The target is general stress protein CsbD from the Bacteroidota/Chlorobiota group.

Target sequence: MVMATEKMNEDWRRIRDQIKDIWDDADFDNKQMKRARGNFTKIVGLIHDKTEEPIEEIRRKMSAIL

Starting antibody Fv, numbered sequentially along each chain: VH: QVQLVQSGAEVKKPGSSVKVSCKASGGSIIDSISSWVRQAPGQGLEWMGWIIPILNSTNYAQKFQGRVIITADESSNTAYMELNSLKSEDTAVYYCAKLDEYDYSRRSDNDDVLKFIWGQGTMVTVSS VL: DIVLTQTPLSLPVSLGDQASISCRSSQSLLDDDGDTNLHWYLQKPGQSPKLLIYKVSNRASGVPDRFSGSGSGTDFTLKISRVEAEDLGVYFCSQLDDDDTLTFGAGTKLELK

Folding the sequences together gives this model.
């Protein structure tokens, strides 16, 4: 249990930081993003809300970093 | 609207394995957590584990660690649960449950409740 | 691990009765954000479980207001003000901890006398 949780958090931090690098003009709430880590459509929605970028474009960019 | 359809009932002998499938429609299996929960006849719900496919991450309940494998396949839009070394006490209905896709249009930031959409269940009977 | 203990395990009622179901947690369910992650599900005969109440007291979409949840810390209650036939089934409390381990109570069967 503990090792799986630590690896998941490490993988999440990497993905979170890549999101922040791609959409570097947006100010993402780290707590809100972490709560969405199990729900990809919520992550995409948060990015859309901050950037106004079309959902389809966000999903394509996310597919490249996952 | 996401729907989950599970594979049909199975009868297995002790010591064998079962692999139950859970096909999603109206949404993508890899977009959110897929959980597996079982219910022995006349008993309560017992969580077995989950997968977050985009993180390539699984977490199994300690009772099932080493016997269960949960996977998700994007091309077939299907999640799987394999339970090995079956015993008679593994006789149960096995459910997949997928975290519902977020409806961003009207939900508040604090409305991140884990709302699961459940499959219809798969009866697995282990008899000697 | 967190243990959820439900009482009673069987609750015979007449239609129109008030019903009250208890769930007790082995440790506090209050998370770092100030949320209490205790949820209630109803499983009707022959069906999969459906979410009824989330985070102690919030009704899921489509759930009638005769259902209410309350409690804090380790002690939680689900009440039905006037039981209807469609309310019969098994009620489970559940929680999801910080490691995403999902736990259920043993269930309370709401059934006719």
């Amino acid at each position: 249990m503990v090792m799986a949780t630590e690896k998941m958090n490490e993988d999440w931090r990497r993905i979170r930081d890549q999101i922040k690098d791609i959409w570097d003009d947006a100010d993402f709430d780290n707590k809100q993003m972490k709560r969405a880590r199990g729900n990809f459509t919520k992550i995409v929605g948060l990015i859309h809300d901050k950037t106004e970028e079309p959902i389809e474009e966000i999903r394509r960019k996310m597919s490249a970093i996952l | 609207q996401v729907q989950l359809v599970q594979s049909g009932a199975e009868v297995k002998k002790p010591g064998s394995s079962v692999k139950v499938s859970c096909k999603a429609s109206g949404g993508s299996i890899i977009d959110s957590i897929s959980s597996w929960v079982r219910q022995a006849p006349g008993q309560g719900l017992e969580w077995m584990g989950w997968i977050i496919p985009i993180l390539n991450s699984t977490n199994y309940a300690q009772k099932f660690q080493g016997r269960v494998i949960i996977t998700a396949d994007e091309s077939s839009n299907t999640a799987y649960m394999e339970l090995n070394s079956l015993k008679s006490e593994d006789t149960a209905v096995y459910y997949c449950a997928k975290l519902d896709e977020y409806d961003y249009s009207r939900r508040s930031d604090n409305d991140d409740v884990l709302k699961f959409i459940w499959g219809q269940g798969t009866m697995v009977t282990v008899s000697s | 691990d967190i243990v959820l203990t439900q009482t009673p395990l069987s609750l015979p009622v007449s239609l129109g009765d008030q019903a009250s179901i208890s769930c007790r947690s082995s440790q506090s369910l209050l998370d770092d954000d100030g949320d209490t992650n205790l949820h209630w599900y109803l499983q009707k005969p022959g069906q999969s479980p459906k979410l009824l109440i989330y985070k102690v007291s919030n009704r899921a979409s489509g759930v009638p207001d005769r259902f209410s949840g309350s409690g804090s810390g380790t002690d939680f209650t689900l009440k039905i003000s006037r039981v209807e036939a469609e309310d019969l089934g098994v009620y489970f409390c559940s929680q999801l901890d910080d490691d995403d381990t999902l736990t259920f109570g043993a269930g309370t069967k709401l059934e006719l006398k």

All structures and binding effects described here are computed predictions, not measurements.

## Variant 1

Is mutating heavy-chain Ile54 to Val and Leu99 to Phe predicted to be enhancing, neutral or detrimental for affinity?

Enhancing, and this variant becomes the template for further mutations. Val54 packs against target Phe40 and Leu66 as isoleucine did, while Phe99 loses leucine's faint contact with target Gly38 and Asn39. The antibody shifts, and heavy-chain Ile30 replaces Asp31 as the backbone hydrogen-bond partner of target Phe40. These contacts do not clearly explain the gain.

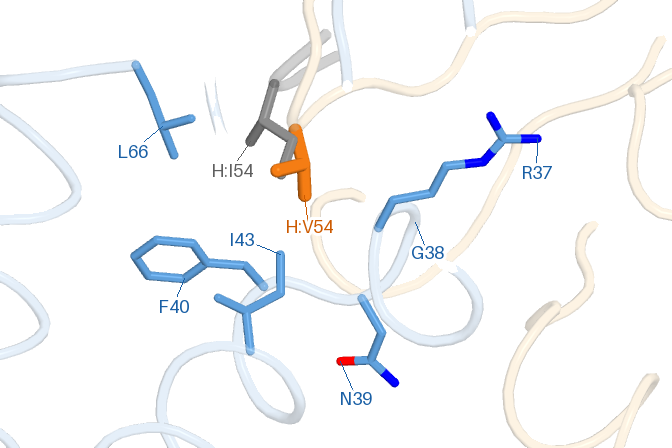
Heavy-chain Ile54 (gray) to Val (orange), with target residues including Phe40 and Leu66 in blue. Only one of the repeated predictions is pictured each time, with dashes for its possible hydrogen bonds; the text follows the consensus of the predictions, so the two can differ.

## Variant 2

Does mutating heavy-chain Arg106 to Tyr, heavy-chain Asp112 to Tyr and light-chain Asp100 to Phe affect binding?

It seems to: predicted binding improves, making this the template. The pose shifts, and where their predecessors had no lasting contact, Tyr106 meets target Gly45 and Asp49, and Tyr112 meets target Arg35. Phe100 keeps target Met8 and trades a salt bridge with target Arg37 for packing against it. Added aromatic surface probably helps, though no single mutation can take the credit.

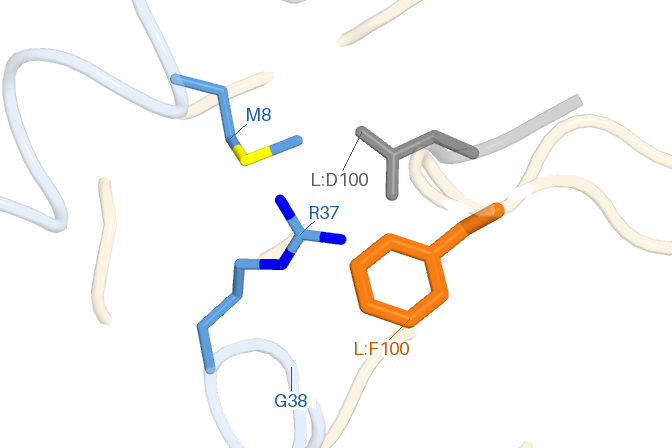
Light-chain Asp100 to Phe near target Met8, Arg37 and Gly38, with the old binder overlaid on the new pose.

## Variant 3

Does heavy-chain Leu55 to Ile improve binding, or is it a liability?

It is a large predicted liability, so the template stays. Isoleucine still touches target Met8 but exchanges Trp12 for Ile15, and light-chain Asp99 loses its hydrogen bond to target Asn9. The two side chains match in size, which suggests that branching nearer the backbone fits this hydrophobic patch poorly.

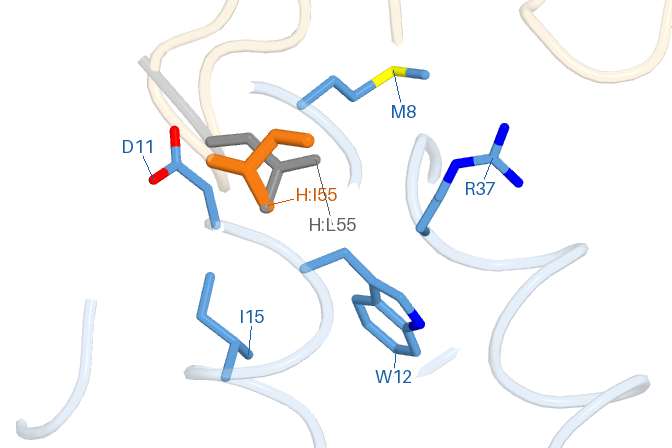
Heavy-chain Leu55 to Ile near target Met8, Trp12 and Ile15.

## Variant 4

True or false: compared with the template, heavy-chain Ser108 to Asn changes predicted binding very little.

True, and the mutation is not kept. Serine only grazes target Gln32, and asparagine finds no stable partner, so little seems to be at stake in this polar swap.

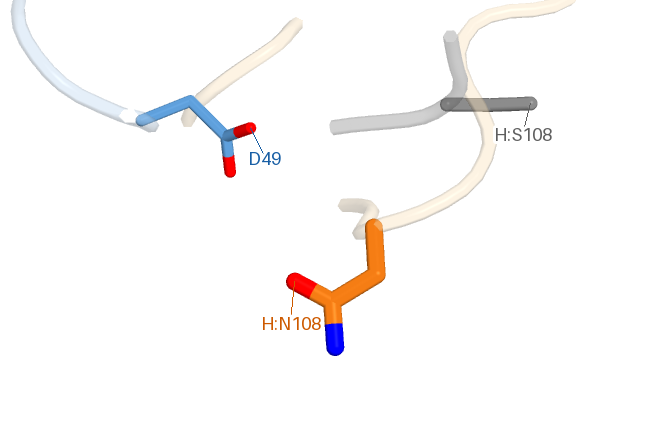
Heavy-chain Ser108 to Asn near target Asp49, with the old binder overlaid on the new pose.

## Variant 5

How would you classify heavy-chain Trp50 to Phe, heavy-chain Glu101 to Gln and light-chain Phe100 to Gln together: enhancing, neutral or detrimental?

Strongly detrimental to predicted affinity, so the template stands. Phe50 preserves contact with target Met8, and Gln101 loses only a slight touch on target Asn39. Gln100, however, gives up packing against target Met8 and Arg37, merely brushing the latter. Heavy-chain Leu55 also leaves Met8. Reduced hydrophobic cover there is a plausible cause, but the three effects cannot be separated.

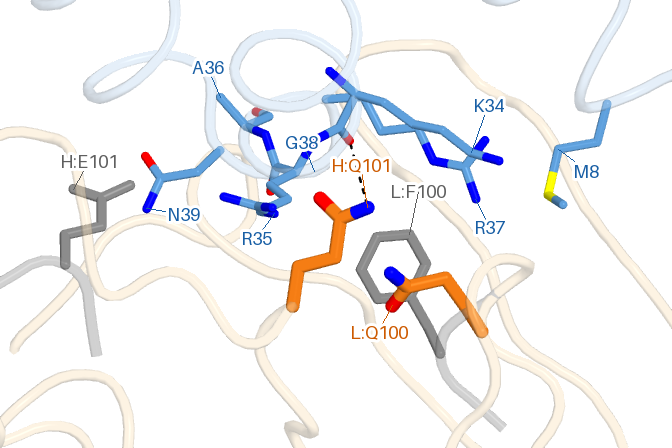
Light-chain Phe100 to Gln and heavy-chain Glu101 to Gln near target Met8, Arg37 and Asn39.

## Variant 6

Do heavy-chain Ile33 to Val, Leu55 to Phe and Arg107 to Ser affect how the antibody binds?

They seem to: modelled binding weakens greatly, and none is kept. Val33 retains the backbone hydrogen bond to target Gly38, and Ser107 loses only marginal contact with target Asp49. Phe55 reaches target Trp12, Ile15, Arg37 and Leu66 but leaves Met8, as do heavy-chain Ile52 and Ser57. The ring touches more residues, yet its bulk may disturb neighboring packing.

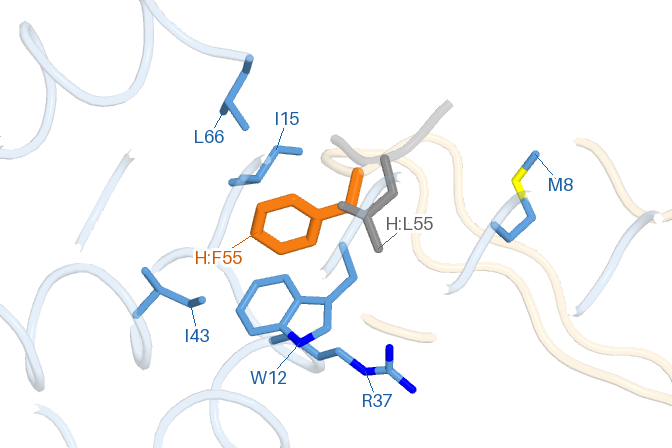
Heavy-chain Leu55 to Phe near target Met8, Trp12, Ile15 and Leu66.

## Variant 7

Is heavy-chain Asp111 to Thr an improvement or a liability?

Neither; it is predicted to be neutral, and the template is unchanged. Neither side chain consistently contacts the target, so the lost charge probably matters little. A new hydrogen bond between heavy-chain Asp100 and target Asn39 brings no evident benefit.

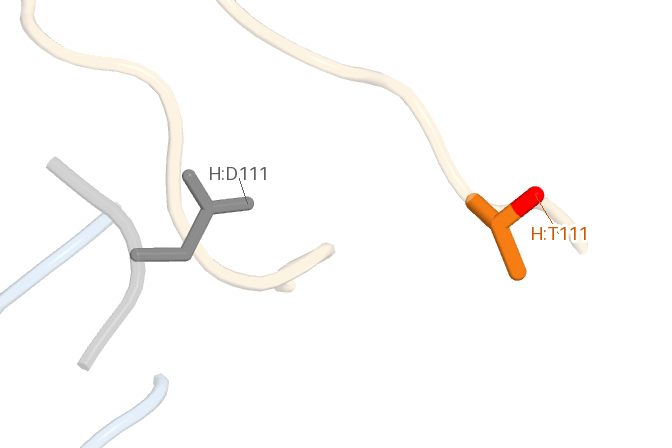
Heavy-chain Asp111 to Thr, with the old binder overlaid on the new pose and no target residue close enough to draw.

## Variant 8

True or false: heavy-chain Phe99 to Ile with light-chain Asp99 to Tyr changes binding very little.

False; predicted binding deteriorates sharply, and both are dropped. The heavy-chain mutation removes only a glancing contact with target Asn39. Light-chain Tyr99 rests against target Thr5 and Asn9 but loses aspartate's Arg37 salt bridge, Asn9 hydrogen bond and Met8 packing. Light-chain Asp33 also loses its salt bridge to target Arg35. Weaker charge pairing with this basic surface may explain the decline.

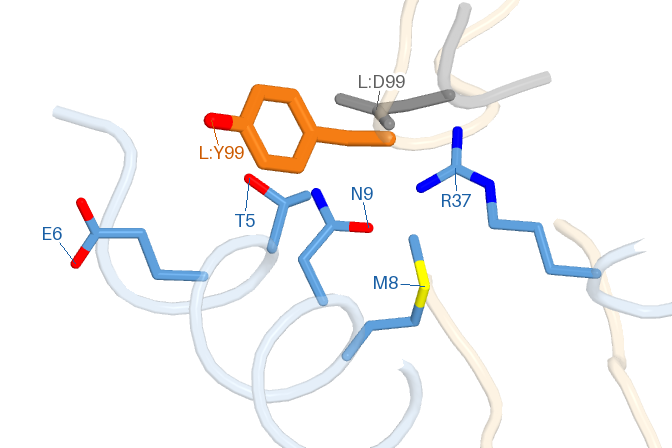
Light-chain Asp99 to Tyr near target Thr5, Asn9 and Arg37.

## Variant 9

Is heavy-chain Leu55 to Phe with light-chain Phe100 to Met enhancing, neutral or detrimental?

Strongly detrimental in the prediction, leaving the template in place. Phe55 contacts target Ile15 instead of Met8 and Trp12, while Met100 keeps target Met8 but loses Arg37. The antibody moves, breaking the backbone hydrogen bonds from heavy-chain Asp31 and Ile33 to target Phe40 and Gly38. Both replacements are hydrophobic, so shape appears to matter too.

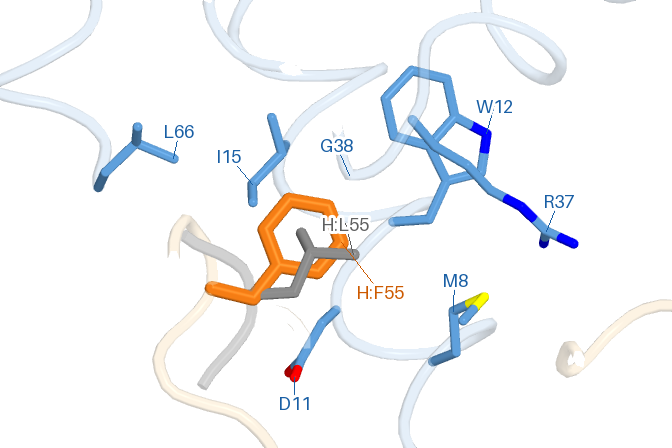
Heavy-chain Leu55 to Phe near target Met8, Trp12 and Ile15.

## Variant 10

Does heavy-chain Tyr112 to Phe affect predicted binding?

It doesn't appear to, and the template keeps tyrosine. Without its hydroxyl, the ring no longer rests steadily on target Arg35, and light-chain Asp33 also stops packing there. Those contacts therefore seem to contribute little.

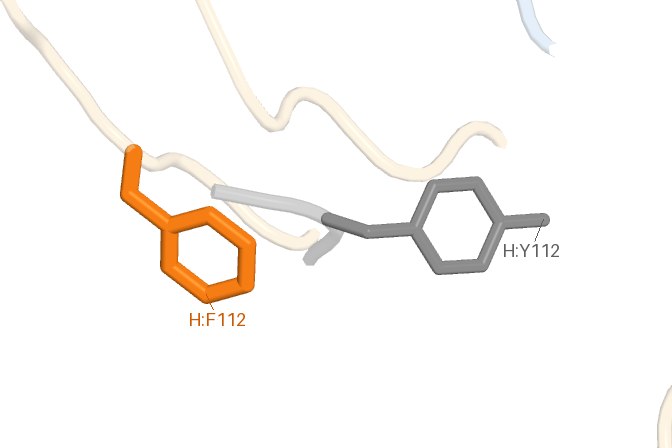
Heavy-chain Tyr112 to Phe, with the old binder overlaid on the new pose and no target residue close enough to draw.

## Variant 11

Do heavy-chain Arg107 to Phe and light-chain Asp99 to Ser improve binding, or are they a liability?

They are a major predicted liability and are discarded. Phe107 loses only arginine's fleeting contact with target Asp49. Ser99 still touches target Thr5 but forfeits Met8 packing, the Asn9 hydrogen bond and the Arg37 salt bridge. As in variant 8, the light-chain carboxylate looks important, although neither variant isolates it.

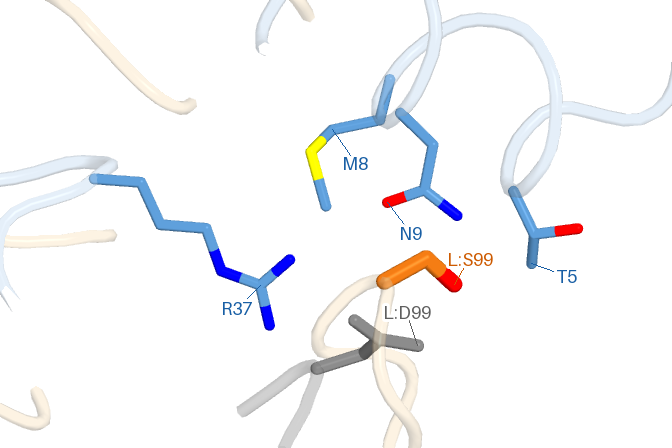
Light-chain Asp99 to Ser near target Thr5, Met8, Asn9 and Arg37.

## Variant 12

True or false: heavy-chain Asp31 to Leu and Asn59 to Trp leave binding much as it is.

False; computed binding deteriorates, so the template holds. Leu31 keeps the backbone hydrogen bond with target Phe40 but, being uncharged, cannot form a salt bridge with target Arg59. Trp59 adds target Val2 to an existing Ala4 contact, while light-chain Asp99 loses its hydrogen bond to target Asn9. The extra packing apparently fails to offset the lost polar interactions.

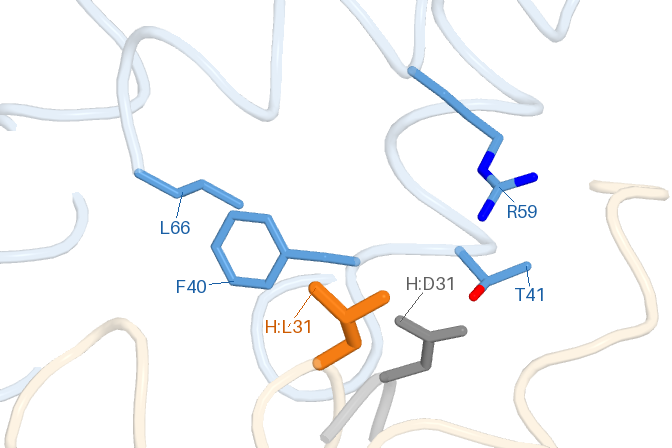
Heavy-chain Asp31 to Leu near target Phe40, Thr41 and Arg59.

## Variant 13

Would you class heavy-chain Leu55 to Val as enhancing, neutral or detrimental?

Severely detrimental to predicted affinity, so leucine stays. The shorter valine loses target Met8 and Trp12 and scarcely reaches Ile15. The pose changes, and light-chain Asp33 loses its salt bridge with target Arg35. Together with the isoleucine result, this suggests that the site needs both leucine's reach and its shape.

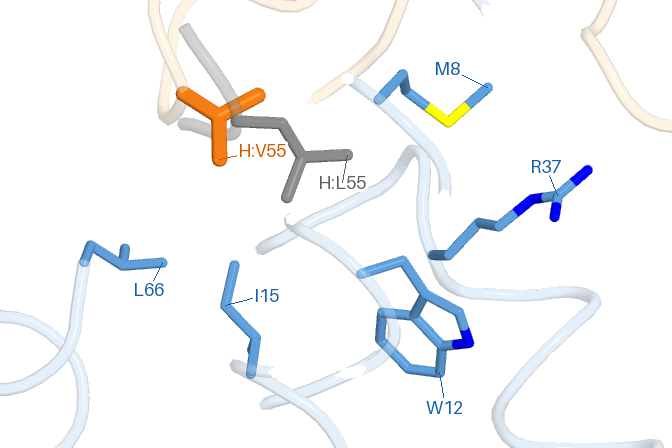
Heavy-chain Leu55 to Val near target Met8, Trp12 and Ile15.

## Variant 14

Does heavy-chain Ile52 to Tyr affect binding?

It seems to: predicted binding improves, and this becomes the template. Tyrosine keeps isoleucine's contacts with target Met8 and Gly38, adds Arg37, and hydrogen-bonds to the backbone of Arg37, Asn39 and Phe40. A ring tipped with a hydroxyl probably suits this loop by offering both packing and a polar partner. As the antibody resettles, heavy-chain Leu55 gains target Ile15 and Leu66, though light-chain Asp33 loses target Arg35.

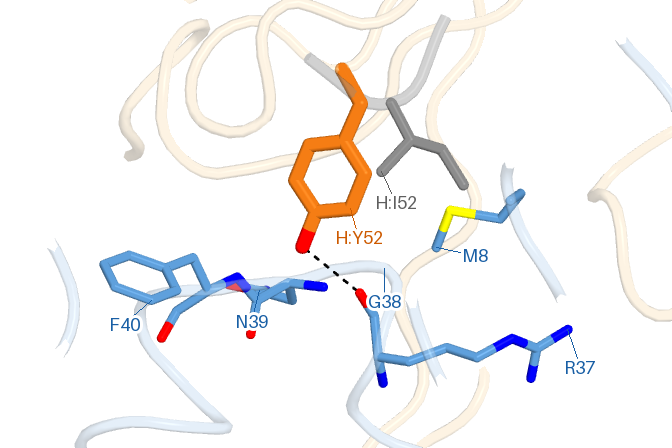
Heavy-chain Ile52 to Tyr near target Met8 and Arg37 through Phe40.

## Variant 15

Are heavy-chain Leu55 to Met, Thr58 to Glu and Ser108 to Asp an improvement or a liability?

They are a predicted liability and are not carried forward. Met55 retains target Leu66 but loses Met8 and Ile15, while positions 58 and 108 have no lasting target contact before or after. The pose shifts, and heavy-chain Asp31 and Asp100 lose hydrogen bonds to target Thr41 and Asn39, respectively. Poorer packing by flexible methionine is plausible, though the added charges could contribute.

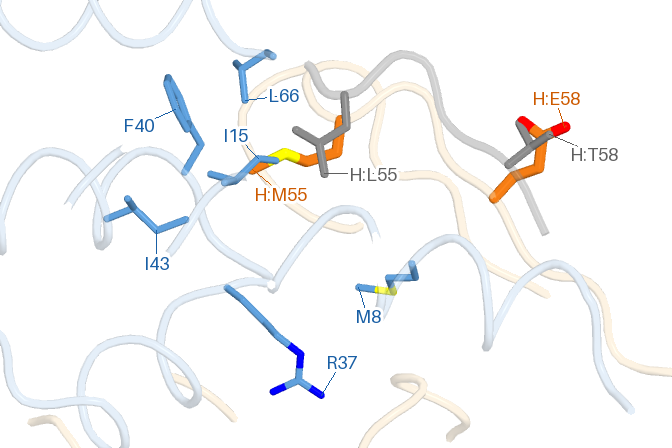
Heavy-chain Leu55 to Met and Thr58 to Glu, with target Met8, Ile15 and Leu66.

## What the predictions favor

Variant 14 is the best overall, with predicted binding far better than the starting antibody's. It carries heavy-chain Ile52 to Tyr, Ile54 to Val, Leu99 to Phe, Arg106 to Tyr and Asp112 to Tyr, plus light-chain Asp100 to Phe.

Final sequence: VH: QVQLVQSGAEVKKPGSSVKVSCKASGGSIIDSISSWVRQAPGQGLEWMGWIYPVLNSTNYAQKFQGRVIITADESSNTAYMELNSLKSEDTAVYYCAKFDEYDYSYRSDNDYVLKFIWGQGTMVTVSS VL: DIVLTQTPLSLPVSLGDQASISCRSSQSLLDDDGDTNLHWYLQKPGQSPKLLIYKVSNRASGVPDRFSGSGSGTDFTLKISRVEAEDLGVYFCSQLDDDFTLTFGAGTKLELK

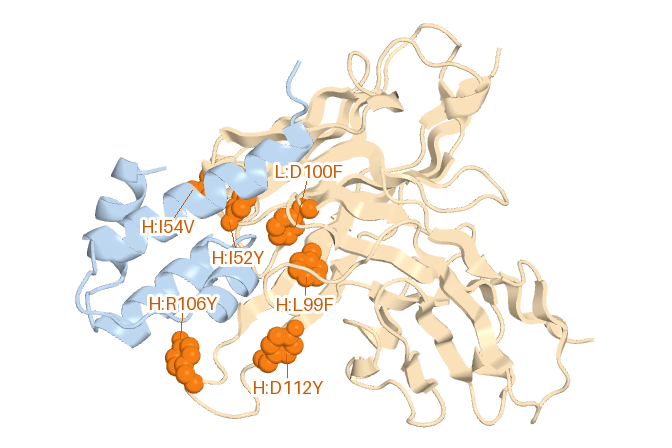
The final complex, with the target pale blue, the binder pale orange and the mutated side chains as orange spheres.

The predictions favor a binder that grips target Gly38 through Phe40 by the backbone, using the main chain of heavy-chain Asp31 and Ile33 and a tyrosine at heavy-chain 52. Around target Met8 they favor hydrophobic cover from heavy-chain Trp50 and Leu55 and light-chain Phe100. Leucine has the firmest support, since every variant replacing it fares worse.

Combined mutations suggest keeping aspartate at heavy-chain 31, opposite target Arg59, and at light-chain 99, near target Asn9 and Arg37. In the final model, other acidic side chains pair with target Lys31, Lys34 and Arg35, while heavy-chain Tyr102, Tyr104 and Tyr106 line the target helix from Lys42 to Asp49.

The modest single swaps at heavy-chain 108, 111 and 112 make little predicted difference. The changes to avoid are shortening, enlarging or reshaping heavy-chain Leu55 and, less certainly, removing the ring at light-chain 100 or the charge at heavy-chain 31 or light-chain 99.